# Nanobody mutations at the surface of a halobacterial cobalamin biosynthesis protein

The starting design is a 120-residue nanobody directed at a cobalamin biosynthesis protein from Halobacteria, possibly a single domain of it.

Target: MSDAISGLDAPDSLVEASPEAAYLWGRVAGDGHVDGDTVVVRAGEATAADRLAALFGATDIDRDRRVTEREYAHNTAVMRTSDEFTVRATTPVARQAAAAFGLPAAGETGGYRFDALTAHRRELLRGIVEGCGTVCYKSDANAVGISVVHDDRALLEAVQNHLDAVVVDAPYGGVNQTSSGGYWFGVADDAGPALGEWLYDGVDDSGLFAPQRRQKIESSIRRVRGGGDE

Starting nanobody: QVQLQESGGGLVQPGGSLRLSCAASGSIDSILIMGWYRQAPGKQREQVATITFTGRTKYADSVKGRFTISRDNAKNTVYLQMNSLKPEDTAVYYCNADYPSSSNSLQESWGQGTQVTVSS

In silico complex, binder last:
Amino acid sequence: MSDAISGLDAPDSLVEASPEAAYLWGRVAGDGHVDGDTVVVRAGEATAADRLAALFGATDIDRDRRVTEREYAHNTAVMRTSDEFTVRATTPVARQAAAAFGLPAAGETGGYRFDALTAHRRELLRGIVEGCGTVCYKSDANAVGISVVHDDRALLEAVQNHLDAVVVDAPYGGVNQTSSGGYWFGVADDAGPALGEWLYDGVDDSGLFAPQRRQKIESSIRRVRGGGDE
Amino acid sequence: QVQLQESGGGLVQPGGSLRLSCAASGSIDSILIMGWYRQAPGKQREQVATITFTGRTKYADSVKGRFTISRDNAKNTVYLQMNSLKPEDTAVYYCNADYPSSSNSLQESWGQGTQVTVSS
């Protein structure tokens, strides 16, 4: 049995195609980077960080917790727990994965060579969307909005290419700039529920997901269905 | 859509600290990025710090190591902790949010601004 905290076992290889590799490198592409022998990947909740750390196996893992608030009125440093965690893994696999999948260093553009992971495209896209996607219920349209935002335009274009190949019809808008200089695109509102369901289908036993991100998309889909007949 | 309410500006001595807050309301789940911008008299508005929905941050070079942007999802609030303040940081600070109006279009919301003055 693997780490009881995470509930995940590390795969035999992170550079060969597997659901674990597709999910992990999707998360790293969406909200991480590779720097020499170090992989950095972020998560917005402790369980997700623990699961990502477990995928690296017995490597040098460091986890940072980011403080979101200080209370100066108490004349003491009372730290509120950050919703952000950073997993840092030092492993030779980092360099191998950067070469194999085109994963960039911080601030650089990646090649995002994910063609080797297309047997696990669901896990790949789930990882990317969890890393740099937003999900919301849109009451006016009674729809689920899914958008992807990132500083690297090449990643967004890679995501669109993979969306073209999934069994769900998920049309999307063009890649455009944000006001802060990054890039984004959105999935068509009426495609959000089907895409969201597909992204998380069969995930209960795998542990290859962030629980709060899954809950957000599932609750949004539930609201679409609760807003209709029955 | 998204409404932004800023607070926390004021007068402070060089080397001091201030914490700006920006509370978001309305369609907050759709927000892709929030950020702080500032404009000093006679200068163009400049980006200070941004944070994505997932927590990824960027900083202007002039504030790295001194300012920290953070987000409290429970309060739908973004903070800018400003330490080691310098007279050059004197400006009106604006909160900003980008959110989609369609799969192909973004909309912005801006706060009214809060004055930060750093003087001896």

All structures and binding outcomes here are predictions, with no experimental measurement behind them. Numbering is sequential along each chain, rather than by an antibody scheme, so residues above 120 always belong to the target.

The binder's L32, F53, P100 and L106 cover a strand surface formed by target T134, V149, T178 and W184. Binder N96, D98 and E108 hydrogen-bond to the loop residue S179, while R56 and K58 form salt bridges with target D31 and D151, respectively. Each step mutates the parent sequence, meaning the best design so far, and is judged against it.

## 1. S30I+T54N

S30I+T54N appears beneficial to predicted binding. In CDR1, S30 only grazes target C136, whereas I30 packs against both C136 and T134, plausibly a better use of this strand surface. In CDR2, N54 keeps the hydrogen bond to the G131 backbone but gives up threonine's packing. The pose also shifts, so neither mutation can take sole credit. Both are carried forward.

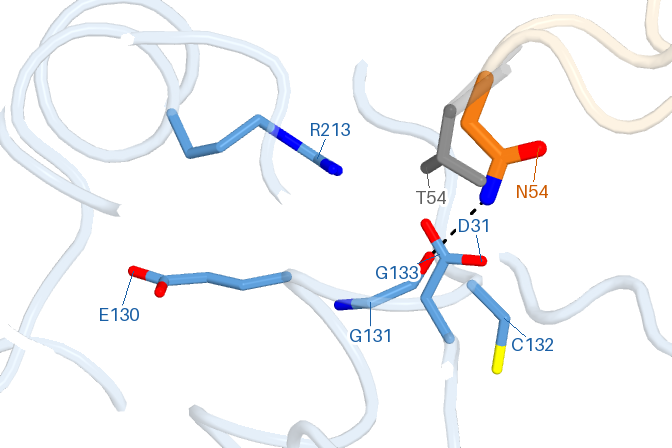
T54N near target G131 and C132, with the old side chain gray, the new one orange and target residues blue. Throughout, dashed lines are the polar contacts of just the one model drawn; only those that persist from model to model count as bonds in the text.

## 2. R56Y+D98L

The prediction is that R56Y+D98L greatly weakens binding. In the parent, R56 of CDR2 pairs with target D31, and D98 of CDR3 hydrogen-bonds to the side chain and backbone of S179. Tyrosine lacks the charge and leucine the polar group for these roles. The mutant cannot be placed reliably on the target and is discarded.

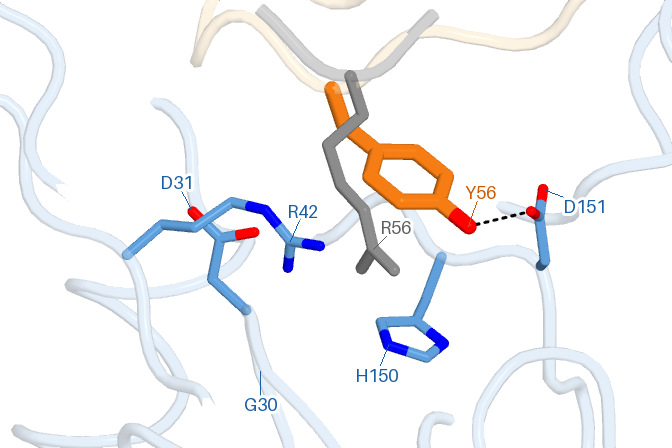
R56Y with target D31, R42 and H150.

## 3. I33Y+S103Q+E108P

If the binder takes on I33Y+S103Q+E108P, its modelled engagement is impaired. Y33 adds a hydrogen bond to target D151, and Q103 adds one to the A188 backbone. However, binder N96 loses its bond to S179, and R56 its bonds to target G30 and H150. These losses may outweigh the gains, or proline may strain CDR3. The parent stays.

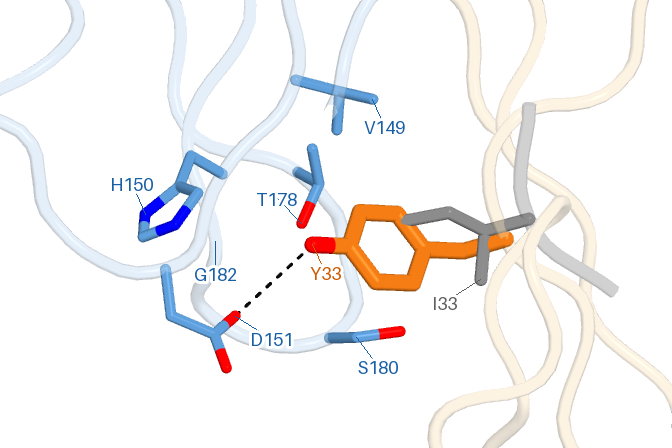
I33Y with target V149, D151, T178 and S180.

## 4. L32I+P100V

Carrying L32I+P100V, the binder is predicted to improve on the parent sequence. I32 in CDR1 adds target V149 to its contacts with T134 and W184, and V100 in CDR3 keeps proline's packing on W184. Binder F53 also gains C132, G133 and V149. A closer nonpolar fit may compensate for hydrogen bonds lost elsewhere. Both mutations are retained.

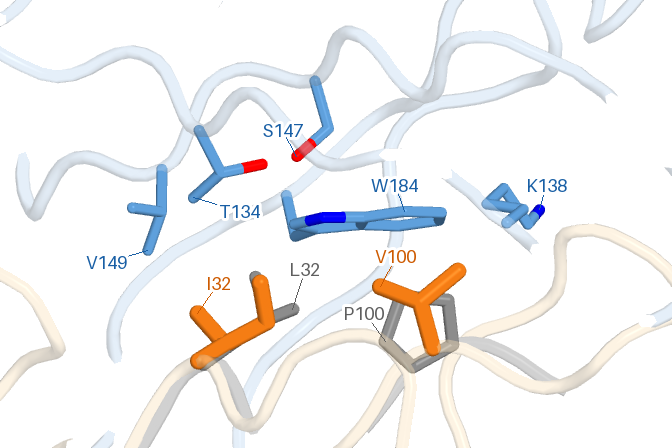
L32I+P100V with target T134, V149 and W184.

## 5. D98E+S102V

D98E+S102V appears detrimental to computed binding. E98 preserves the hydrogen bonds to target S179, but binder Y37 loses its own bond there and I32 leaves V149. The longer acid may displace its neighbours. V102 meets the charged D140, as serine did, but without a hydroxyl. Neither is kept.

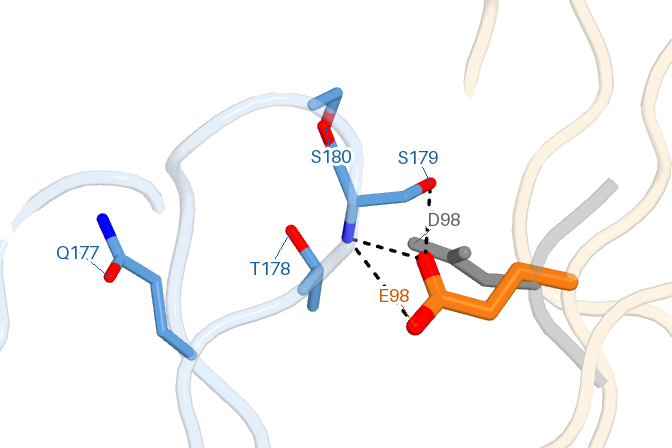
D98E with target T178 and S179.

## 6. N96K+N104L

Binding is expected to weaken with N96K+N104L. K96 still hydrogen-bonds to target S179. L104 packs on G173 and A188 but cannot reproduce asparagine's bonds to K138 and the V187 backbone, a plausible cost at this polar CDR3 contact. The parent stands.

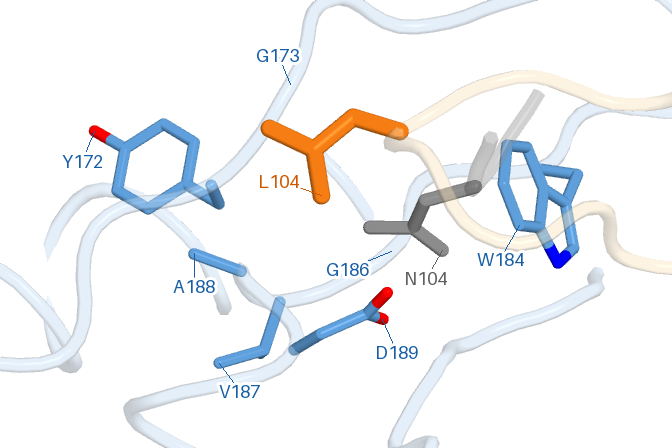
N104L with target G173, V187 and A188.

## 7. D29Q+I33F+L106E

With D29Q+I33F+L106E, engagement will likely be severely impaired. The binder adopts a different pose, in which Q29 hydrogen-bonds to target K138 and S147, and F33 has no stable partner. E106 bonds to S179, abandoning leucine's packing on T178 and W184. A carboxylate probably suits that patch poorly. The set is dropped.

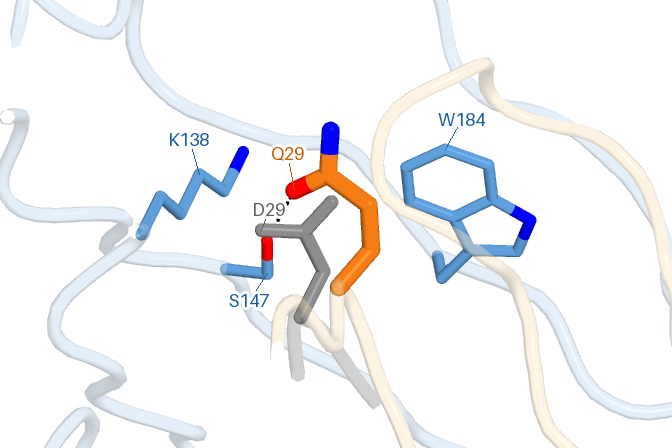
D29Q with target K138, S147 and W184, the old binder overlaid on the new pose.

## 8. K58Y+N104F

Carrying K58Y+N104F, the binder falls far below the parent in predicted binding. Y58 in CDR2 forfeits lysine's salt bridge to target D151 and hydrogen bond to the S180 backbone. The pose shifts, and F104 lies against Y172, G173 and A188 without asparagine's bonds to K138 and V187. Aromatic bulk seems a poor substitute for these polar links, and neither mutation is kept.

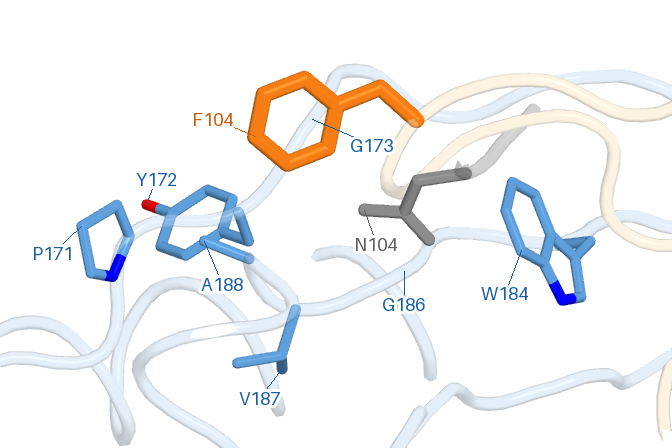
N104F with target Y172, G173 and A188, the old binder overlaid on the new pose.

## 9. I30W+N54Y+S101Q

I30W+N54Y+S101Q appears highly detrimental to modelled binding. W30 spreads across target T134, C136, K138 and G145 to S147. Meanwhile, Y54 loses the hydrogen bond to G131, and Q101 the backbone bond to K138. The larger side chains may prevent the loops from seating properly. The parent is retained.

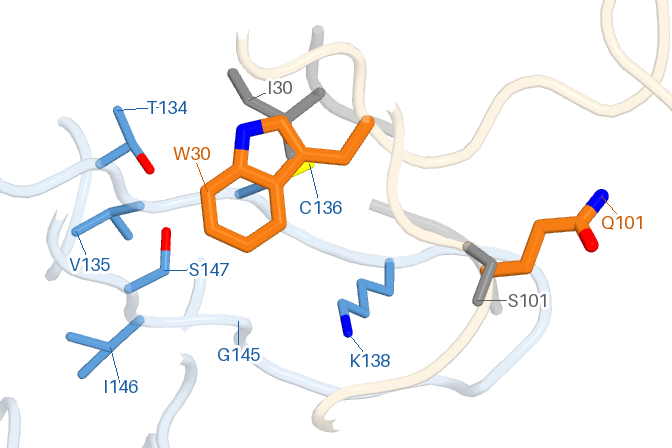
I30W+S101Q with target T134, C136, K138 and S147.

## 10. I33S+Q107E+E108K

The prediction is that I33S+Q107E+E108K strengthens binding. E108 in CDR3 only brushes target S179, whereas K108 hydrogen-bonds to the Q177 backbone. S33 gives up packing on T178 and S180, and position 107 has no lasting contact before or after. The new bond may help, as may having one fewer acid beside binder D98, but no mutation is isolated. All three enter the parent sequence.

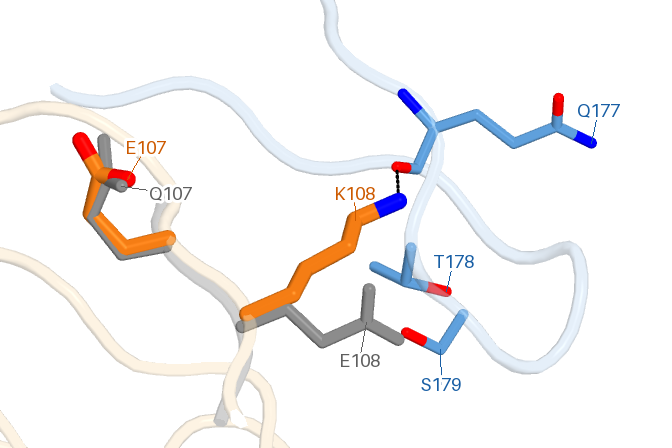
Q107E+E108K with target Q177, T178 and S179.

## 11. N96K+D98V

If the binder acquires N96K+D98V, its predicted engagement is greatly impaired. Both CDR3 positions lose their hydrogen bonds to target S179, and the binder docks differently, with V98 against target H74. Since K96 keeps its bond in step 6, loss of the aspartate is the likelier cause. The pair is rejected.

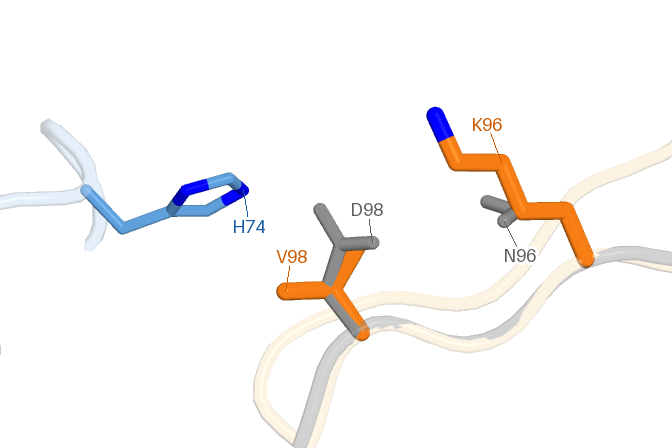
N96K+D98V with target H74, the old binder overlaid on the new pose.

## 12. F53V+L106T

Carrying F53V+L106T, the binder is expected to bind much less well than the parent. F53 spans target C132, G133, T134 and V149, of which valine reaches only T134. T106 hydrogen-bonds to W184 but loses T178. The smaller side chains probably underfill the interface, and the pose shifts, breaking binder N54 and N104 hydrogen bonds. Neither mutation is kept.

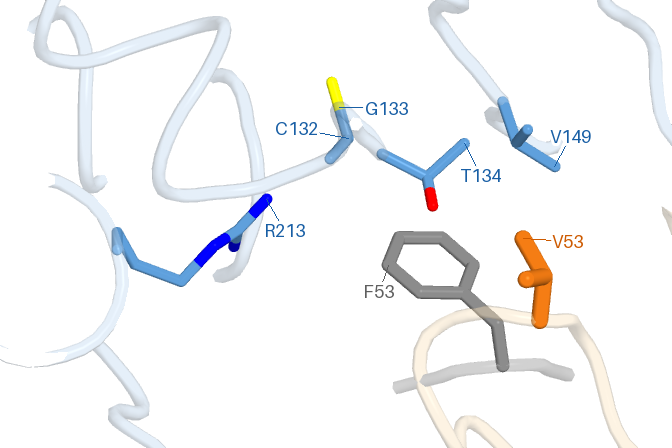
F53V with target C132, G133, T134 and V149.

## 13. V100I+S101D

V100I+S101D appears largely inconsequential for predicted binding. I100 packs on target W184 as valine does. D101 bonds to K138 through its backbone, which needs no particular side chain. Gains elsewhere, including a salt bridge from binder D29 to K138, bring no clear advantage, so the parent remains.

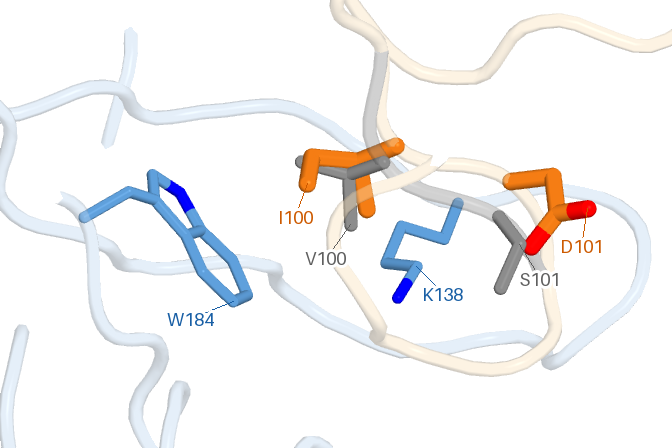
V100I+S101D with target K138 and W184.

## 14. I30V+N96H+L106I

Binding is predicted to weaken with I30V+N96H+L106I. V30 and H96 keep the same target partners as their predecessors. I106 retains W184 but loses T178, and binder K108 loses its bond to Q177. Leucine's shape may span this site better, although the other mutations could contribute. The set is discarded.

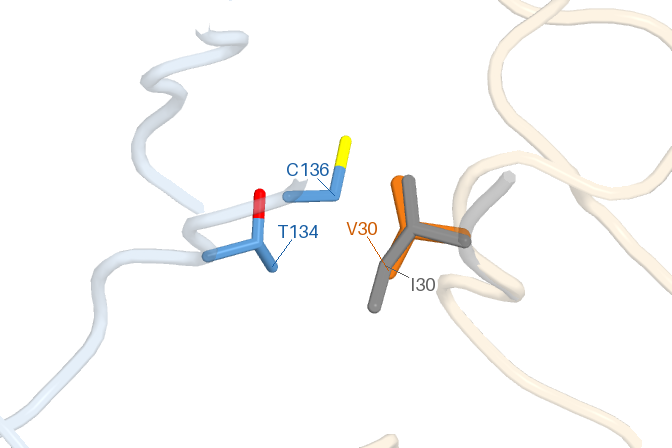
I30V with target T134 and C136.

## 15. I30L+I32L+K108D

With I30L+I32L+K108D, modelled engagement is impaired. L30 trades target T134 for K138, and L32 loses V149, suggesting that isoleucine's branching fits these strands better. D108 bonds to S179 instead of Q177, while binder N96 loses its bond to S179. The parent is unchanged.

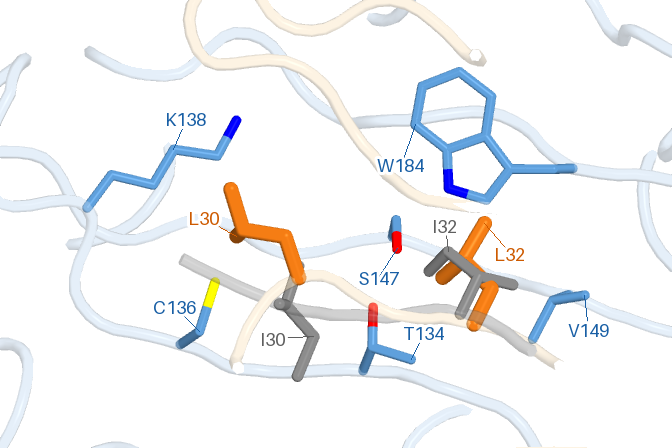
I30L+I32L with target T134, C136, V149 and W184.

## 16. T50R+N104S

Carrying T50R+N104S, the binder is predicted to bind less well than the parent. R50 in CDR2 packs on target S180 as threonine does, but binder K58 loses its hydrogen bond there, possibly through crowding or charge repulsion. S104 bonds to K138 and D189 but misses the V187 backbone. Neither is adopted.

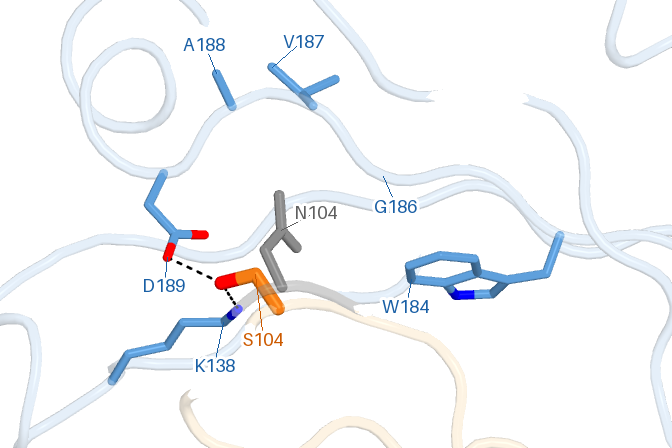
N104S with target K138, V187 and D189.

## Final design and target preferences

The best design comes from step 10 and carries S30I+L32I+I33S+T54N+P100V+Q107E+E108K. Its interface is modelled with confidence, and its predicted binding is far better than that of the starting nanobody.

Final nanobody: QVQLQESGGGLVQPGGSLRLSCAASGSIDIIISMGWYRQAPGKQREQVATITFNGRTKYADSVKGRFTISRDNAKNTVYLQMNSLKPEDTAVYYCNADYVSSSNSLEKSWGQGTQVTVSS

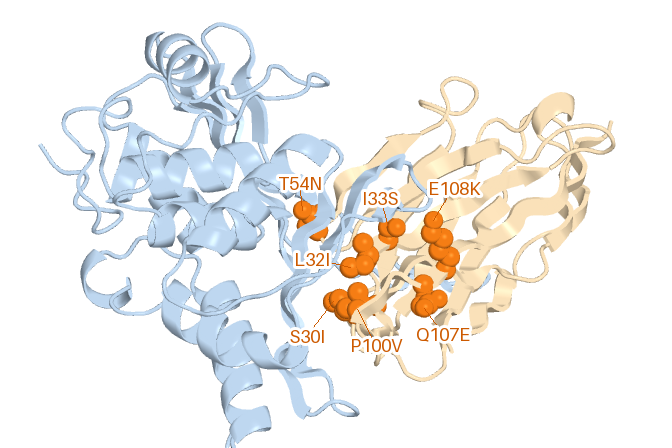
The final complex, with the target pale blue, the binder pale orange and side chains that differ from the start as orange spheres.

Because every step combines mutations, preferences at single positions are inferences. The predictions favor well-fitted hydrophobic side chains over target T134, C136, V149, T178 and W184: isoleucine at binder positions 30 and 32, phenylalanine at 53, valine or isoleucine at 100, and leucine at 106.

Around this patch they favor specific polar partners. Binder N96 and D98 hold target S179, R56 pairs with target D31 and E84, and K58 pairs with D151. Binder N54, N104 and K108 reach the backbone at G131, V187 and Q177, respectively, while a small serine suffices at position 33.

The predictions disfavor nonpolar replacements at binder positions 98 and 104, loss of positive charge at 56 or 58, smaller side chains at 53 or 106, and aromatic bulk at 30, 33 or 54. Added contacts alone are a poor guide when they come at the expense of existing hydrogen bonds or the pose.